The target was a DUF4440 domain-containing protein from Bacteroidota: MKILIKVSGFILLNTIFLNCSTNNIQSESQIRAEIQNQLDKCIKAVETKDIELYMDLIPEDFIIYDESGEIISREKQKEYTLRDWSIIDRTLSNKYIADSIKINGDSAIVFTSQRWERLMFQRDGKATDTVLTTQKHIETWKRTKKGWLNYDVKELGGQVFINGKEYQN

The starting design was a 67-residue minibinder: MYFLANMRGYSGYIVEVLIEHAKYKAEQKGDEEALRAVDEVTRRYKSGEISAKQAIEALFAILARLD

Predicted complex (target, then binder):
């Protein structure tokens, strides 16, 4: 079973899209800005360990299968997130950027990059390491009545640095 | 996978952290069965018998039992 949770689920809560057959489909830059706002909310939730804000970013119909075929539900995502946060002391910096976007109707593919630096608890539960991760993702976002929400995140690659040294398995 | 996509390579680091944390907690409580369980997970992980994901799950289960 997957233990640590891929940070997924960026929600534009409170954005109501009027599907007017009218002249005003949101522009690409407007959609990217809304999605970026959701990523900023994700950063805030992580930084403050606000599980309710984090879960607001996950759609109610969230279902993903891990590589072993196990269903990762919205409830399981919450459980994994809290577990991950239990070994983090605090966030030092977190930058999460929607680099580019490809829109197809009510769906969007968003290329993102993230750079997250945090203190992680070590052996005795008191001493910490400084952990820096960099990652790039391809994310699937969909327009919902609650705004644009994140439905999938696929990792493209990244690095881990522990106390300034790149970690290698 | 989905909850740890941003943690590629990170899973190995997390296994190492959890091994030490579980050992420390088990030692504090004098729980010899938990110590043996941690040792067994460690052995299986380092030999390649189980994945980082499987090791992490096992270690969190041990930690939960120690609470």
């Amino acid at each position: 079973m997957k233990i640590l949770i891929k940070v997924s689920g960026f929600i534009l809560l409170n954005t109501i899209f009027l599907n007017c057959s009218t002249n005003n489909i949101q522009s690409e830059s407007q959609i990217r800005a809304e999605i970026q706002n959701q990523l900023d909310k994700c950063i805030k939730a992580v930084e403050t360990k606000d599980i309710e804000l984090y879960m607001d970013l996950i759609p109610e119909d969230f279902i993903i299968y891990d590589e072993s075929g196990e269903i990762i539900s919205r409830e399981k995502q919450k459980e994994y997130t809290l577990r991950d946060w239990s070994i983090i002391d605090r966030t030092l910096s977190n930058k999460y950027i929607a680099d580019s976007i490809k829109i197809n109707g009510d769906s969007a593919i968003v290329f993102t990059s993230q750079r997250w630096e945090r203190l992680m608890f070590q052996r005795d539960g008191k001493a910490t390491d400084t952990v820096l991760t960099t990652q790039k993702h391809i994310e699937t976002w969909k327009r919902t009545k609650k705004g644009w929400l994140n439905y999938d995140v696929k990792e493209l690659g990244g690095q881990v640095f522990i106390n300034g040294k790149e970690y290698q398995n | 996978m989905y909850f740890l996509a941003n943690m590629r390579g990170y899973s190995g680091y997390i296994v190492e952290v959890l091994i030490e944390h579980a050992k420390y907690k088990a030692e504090q409580k004098g729980d010899e069965e938990a110590l043996r369980a941690v040792d067994e997970v460690t052995r299986r992980y380092k030999s390649g018998e189980i994945s980082a994901k499987q090791a992490i799950e096992a270690l969190f289960a041990i930690l939960a039992r120690l609470d």

In the starting model, the binder's first helix laid Tyr10 and Tyr13 on a largely hydrophobic surface formed by target Arg118, Met120, Val131, Thr133, Val160, Ile162 and Tyr167. The binder's N-terminal loop made backbone hydrogen bonds to target Gln135, and its third helix met target Asp66 and Arg83. All structures and binding effects described here were computed, and none was measured.

## Step 1: position 60

The change p.Phe60Tyr left predicted binding about the same and was not kept. Both rings rested against target Arg83 from the third helix, and the added hydroxyl hydrogen-bonded to that residue's backbone. The binder shifted and lost some first-helix contacts, which may have offset the new bond.

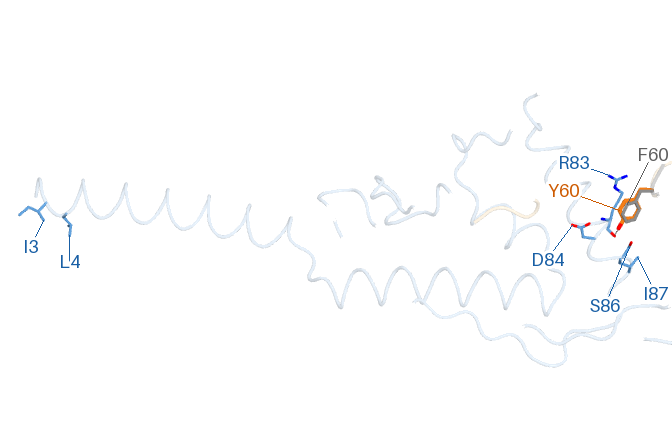
The p.Phe60Tyr change beside target Arg83 and Ile87, with the old side chain gray, the new one orange and target residues blue. In every panel, a dashed line is a polar contact in that particular model; the text counts only contacts that most of the models share.

## Step 2: position 54

With p.Gln54Ile, predicted binding was essentially unchanged, so glutamine stayed. Isoleucine reached target Glu67 from the third helix, where glutamine had lacked a steady partner, but the pose moved and binder Tyr10 left target Val160.

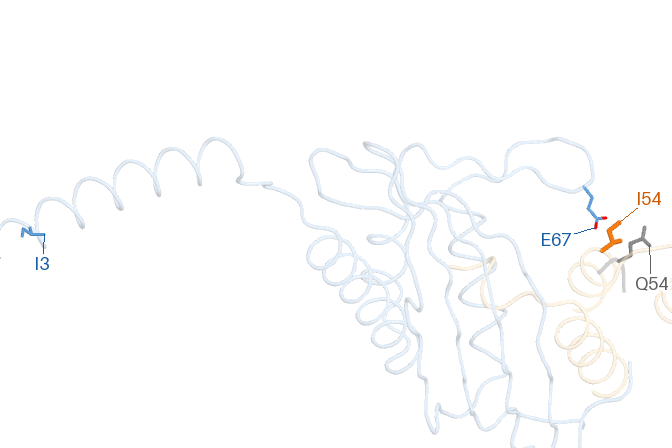
The p.Gln54Ile change near target Glu67.

## Step 3: positions 6, 12 and 16

The combination p.Asn6Tyr + p.Gly12Leu + p.Glu16Phe was predicted to impair binding and was dropped. The binder's Asn6 backbone had hydrogen-bonded to target Gln135, and its Gly12 backbone and Glu16 to target Tyr167. Bulkier residues may have crowded these sites, but the variant could not be placed reliably.

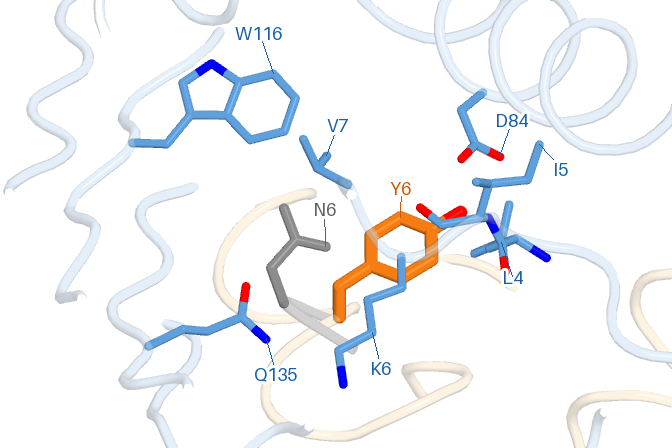
The p.Asn6Tyr change, overlaid on the earlier pose, near target Trp116 and Gln135.

## Step 4: position 3

The p.Phe3Trp variant was predicted to bind about as well as the start and was set aside. In the N-terminal loop, phenylalanine had packed against target Ile72 and Tyr80. The larger indole only grazed target Tyr80 and Asp84 in a shifted pose, suggesting that the original packing was dispensable.

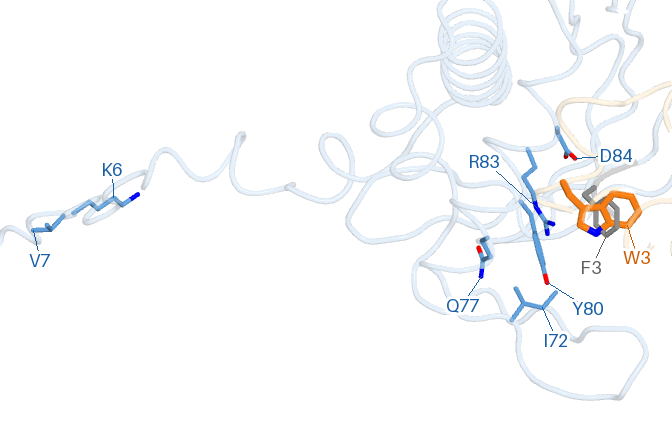
The p.Phe3Trp change near target Ile72, Tyr80 and Asp84.

## Step 5: positions 6, 17 and 53

A variant carrying p.Asn6Gln + p.Val17His + p.Lys53Glu was predicted to bind more weakly and was discarded. Previously, binder Asn6 had bonded through its backbone to target Gln135, Val17 had brushed target Phe121, and Lys53 had formed a salt bridge with target Asp66. Reversing that charge could have caused repulsion, but no dependable pose emerged and no single change could be blamed.

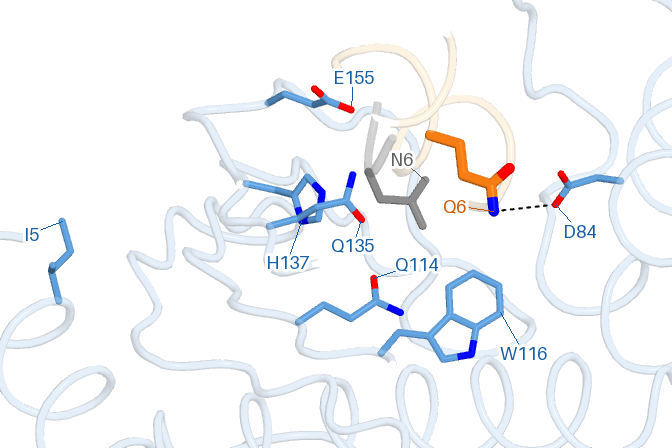
The p.Asn6Gln change near target Trp116, Gln135 and Glu155.

## Step 6: position 3

Predicted binding was much the same after p.Phe3Ile, which was not retained. The pose shifted, and the branched side chain settled on target Cys42, Val46 and Tyr54 instead of Ile72 and Tyr80. This loop position seemed able to use either hydrophobic patch.

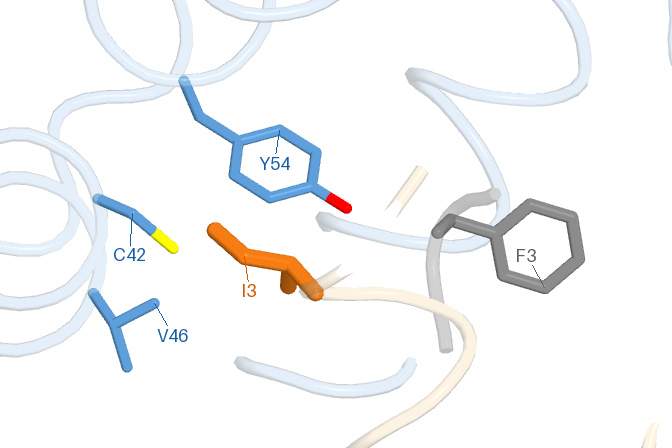
The p.Phe3Ile change near target Cys42, Val46 and Tyr54, with the old binder overlaid on the new pose.

## Step 7: position 17

The p.Val17Leu variant was predicted to bind far more tightly and became the best design so far. Valine, in the first helix, had only skimmed target Phe121, whereas the longer leucine also lightly touched target Ile87 and Met120. The binder repositioned, bringing its Met7 against target Glu155 and Gly158. Leucine's own contacts were slight, so the gain may have come partly from this rearrangement.

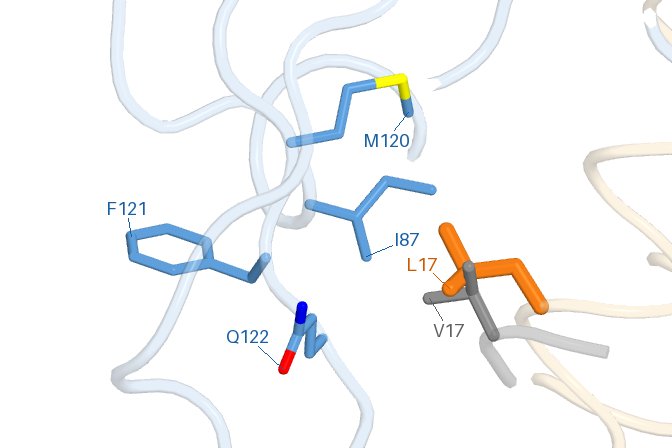
The p.Val17Leu change among target Ile87, Met120 and Phe121.

## Step 8: position 9

Adding p.Gly9Lys was predicted to improve binding, and it was carried forward with Leu17. Glycine, early in the first helix, had made glancing contact with target Val160 and Tyr167. Lysine extended this to target Gly158, Glu166 and Asn169. Its positive charge may have suited the nearby glutamate, although no salt bridge was modelled.

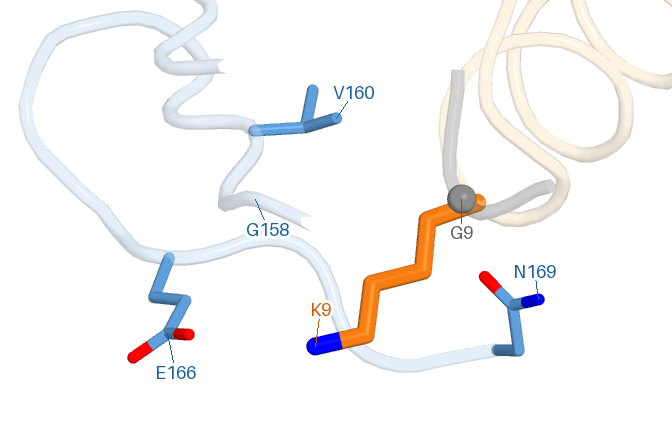
The p.Gly9Lys change near target Val160, Glu166 and Asn169.

## Step 9: position 21

The change p.His21Met made no clear difference to predicted binding and was not adopted at this step. Histidine had hydrogen-bonded from the first helix to the backbone of target Phe121 and Gln122. Methionine gave up those bonds but still lay along that loop and also reached target Ile87, apparently an even trade.

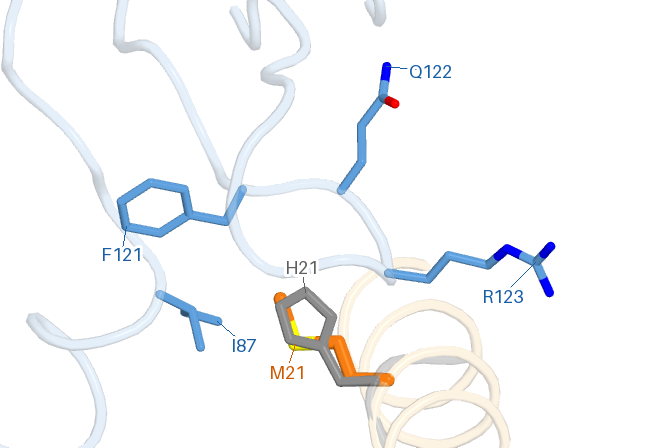
The p.His21Met change beside target Ile87, Phe121 and Gln122.

## Step 10: positions 2, 3 and 9

Together, p.Tyr2Gly + p.Phe3Leu + p.Lys9Gly were predicted to impair binding and were rejected. Both loop positions lost their light contact with target Tyr54, and binder Ala5 lost its backbone bond to target Gln135. Undoing step 8 plausibly contributed, though the changes were not separated here.

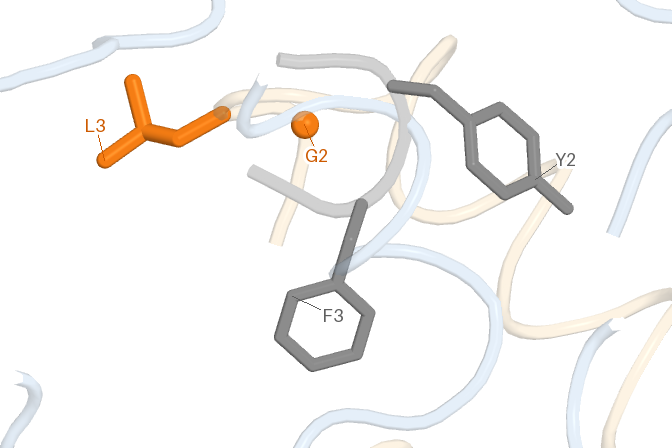
The p.Tyr2Gly + p.Phe3Leu changes, with the old binder overlaid on the new pose and no target residue near enough to draw.

## Step 11: position 13

With p.Tyr13Trp, the design was predicted to bind far more weakly, so tyrosine stayed. Tyrosine had nestled among target Met120, Val131, Ile162 and Tyr167, and tryptophan exchanged the Ile162 contact for target Val160. The binder shifted, and its Tyr10 lost a hydrogen bond to target Arg118, suggesting that the larger ring fitted only at its neighbours' expense.

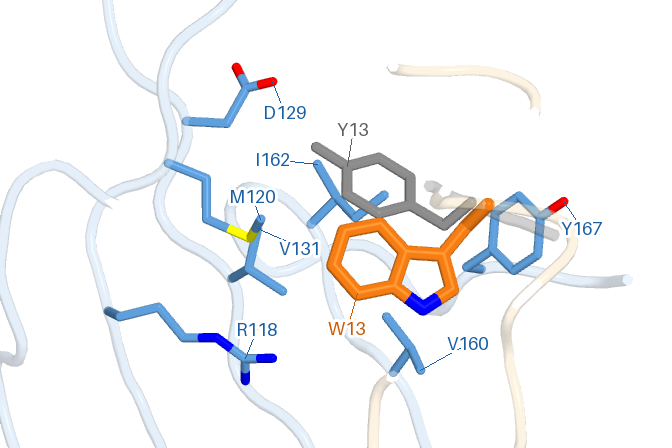
The p.Tyr13Trp change among target Met120, Val131, Ile162 and Tyr167.

## Step 12: positions 9, 20 and 57

The set p.Lys9Met + p.Glu20Asp + p.Glu57Leu was predicted to impair binding and was not kept. Binder Met9 moved to target Trp116 and Thr133, Asp20 added a salt bridge to target Arg123, and Leu57 lost the bridge to target Arg83 while gaining target Ile72. Binder Met7 also left target Thr133 and Gln135, so the cost may have been spread across a rearranged interface.

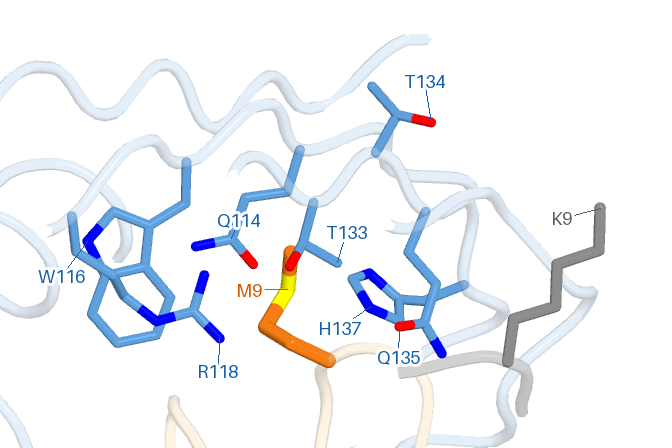
The p.Lys9Met change near target Trp116 and Thr133, with the old binder overlaid on the new pose.

## Step 13: position 3

Retried alongside Lys9 and Leu17, p.Phe3Trp again left predicted binding about level and was not retained. Tryptophan leaned on target Ile64, whereas phenylalanine had only grazed target Tyr54, but binder Glu16 lost its hydrogen bond to target Tyr167.

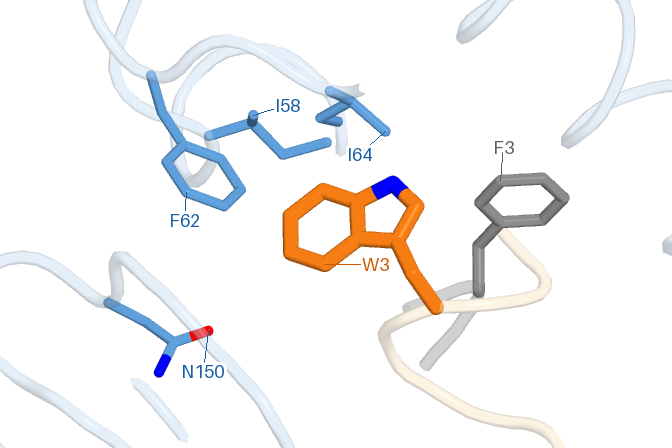
The p.Phe3Trp change near target Phe62 and Ile64, with the old binder overlaid on the new pose.

## Step 14: position 13

The change p.Tyr13Ile was predicted to impair binding severely and was discarded. A short, branched side chain probably could not span the surface that tyrosine had covered, from target Met120 to Tyr167, although the variant's placement was too uncertain to confirm this.

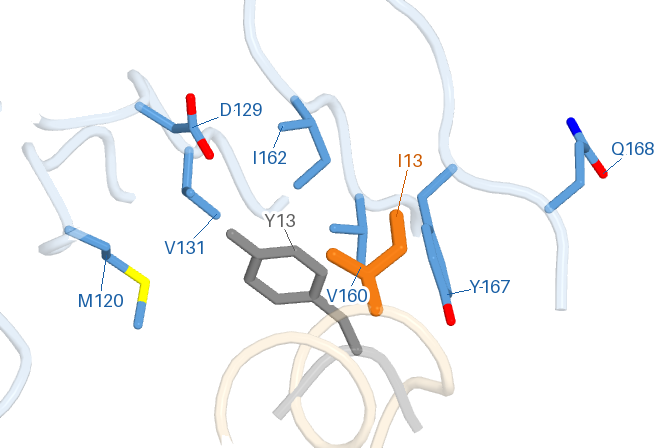
The p.Tyr13Ile change, overlaid on the earlier pose, near target Met120, Val131 and Tyr167.

## Step 15: positions 4, 21 and 57

The variant p.Leu4Lys + p.His21Met + p.Glu57Asp was predicted to bind more tightly and became the best design so far. Binder Lys4 brushed target Val153, where leucine had made no steady contact. Binder Met21 traded hydrogen bonds for packing against target Ile87, and the shorter Asp57 kept the salt bridge to target Arg83 but left target Tyr80. Since p.His21Met alone had been neutral, the gain presumably required at least one of the other changes.

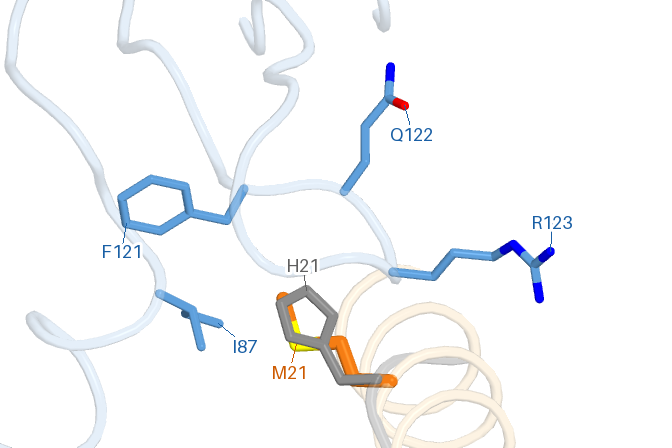
The p.His21Met change beside target Ile87 and Arg123.

## Step 16: positions 1, 10 and 24

Introducing p.Met1Trp + p.Tyr10Glu + p.Tyr24Asn was predicted to impair binding, and none was kept. Binder Trp1 lost a backbone bond to target Tyr54, and Asn24 left target Asp124 while bonding to the target Arg123 backbone. Binder Glu10 formed a salt bridge with target Arg118 but lacked tyrosine's packing on target Arg118 and Thr133. Lost aromatic surface was one possible cause.

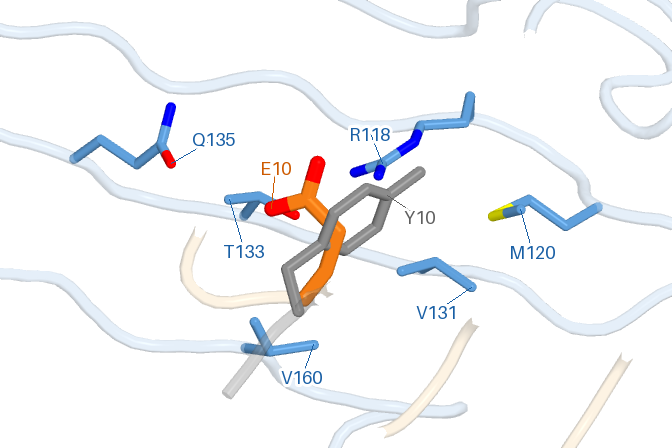
The p.Tyr10Glu change near target Arg118, Thr133 and Val160.

## Step 17: position 13

The p.Tyr13Gln variant was predicted to bind more weakly and was set aside. Glutamine still reached target Ile162 and Tyr167 but no longer Val131. Its flexible, polar side chain probably covered this hydrophobic surface less well than the ring had.

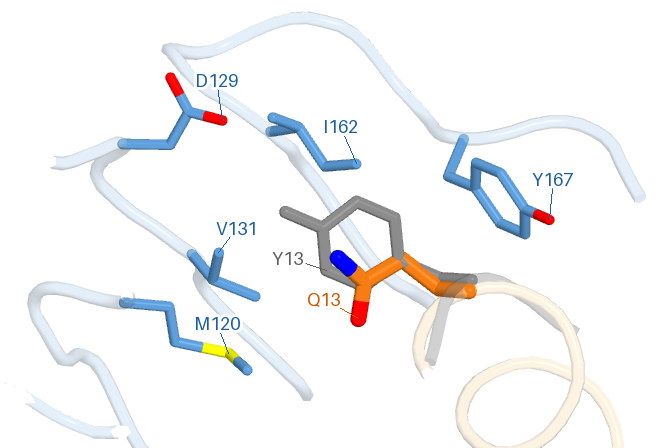
The p.Tyr13Gln change near target Val131, Ile162 and Tyr167.

## Step 18: position 54

After p.Gln54Glu, predicted binding was about the same, and glutamine was retained. Glutamine had by then come to rest on target Glu67. Glutamate lost that contact, perhaps through charge repulsion, at no evident cost.

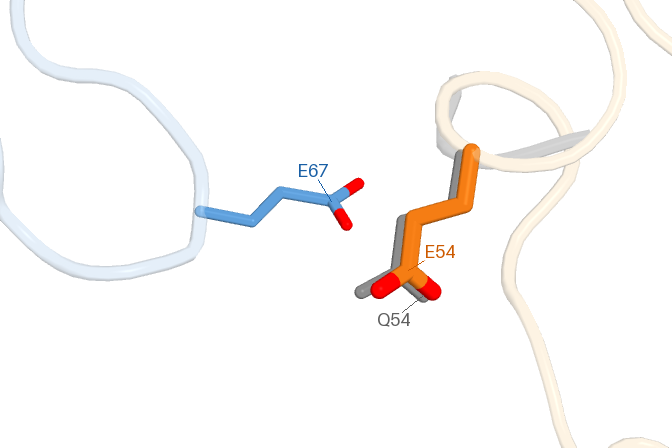
The p.Gln54Glu change near target Glu67.

## The resulting design

The best design overall came from step 15 and carried p.Leu4Lys + p.Gly9Lys + p.Val17Leu + p.His21Met + p.Glu57Asp. It was predicted to bind far more tightly than the start, with a confidently modelled interface.

Its sequence was: MYFKANMRKYSGYIVELLIEMAKYKAEQKGDEEALRAVDEVTRRYKSGEISAKQAIDALFAILARLD

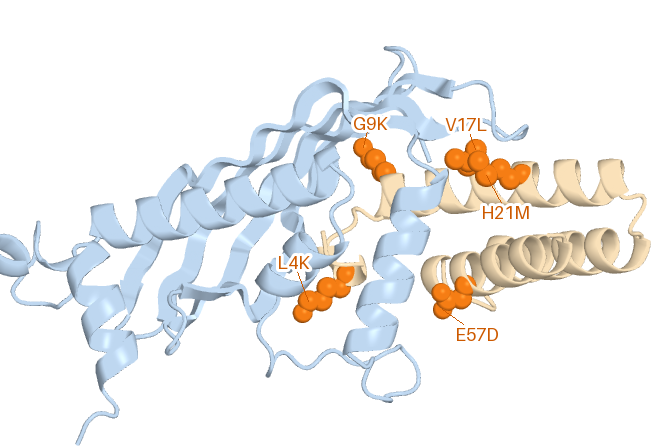
The final complex, with the target pale blue, the binder pale orange and side chains differing from the start as orange spheres.

The predictions favored an interface carried by the binder's first helix. The clearest preferences were leucine over valine at position 17, lysine over glycine at 9, and tyrosine at 13 against target Val131, Ile162 and Tyr167. Less direct evidence supported binder Tyr10 on target Arg118, Met7 along the target strands, and Met21 and Tyr24 beside target Arg123. In the third helix, the favored design placed an acid at 57 and an aromatic ring at 60 against target Arg83.

Binder positions 3 and 54 tolerated the single changes tried, without gain. The predictions argued most firmly against replacing Tyr13 with a larger ring, a branched aliphatic or a flexible amide. Combined changes also cautioned against adding bulk at positions 6, 12 and 16, or stripping the rings from 10 and 24.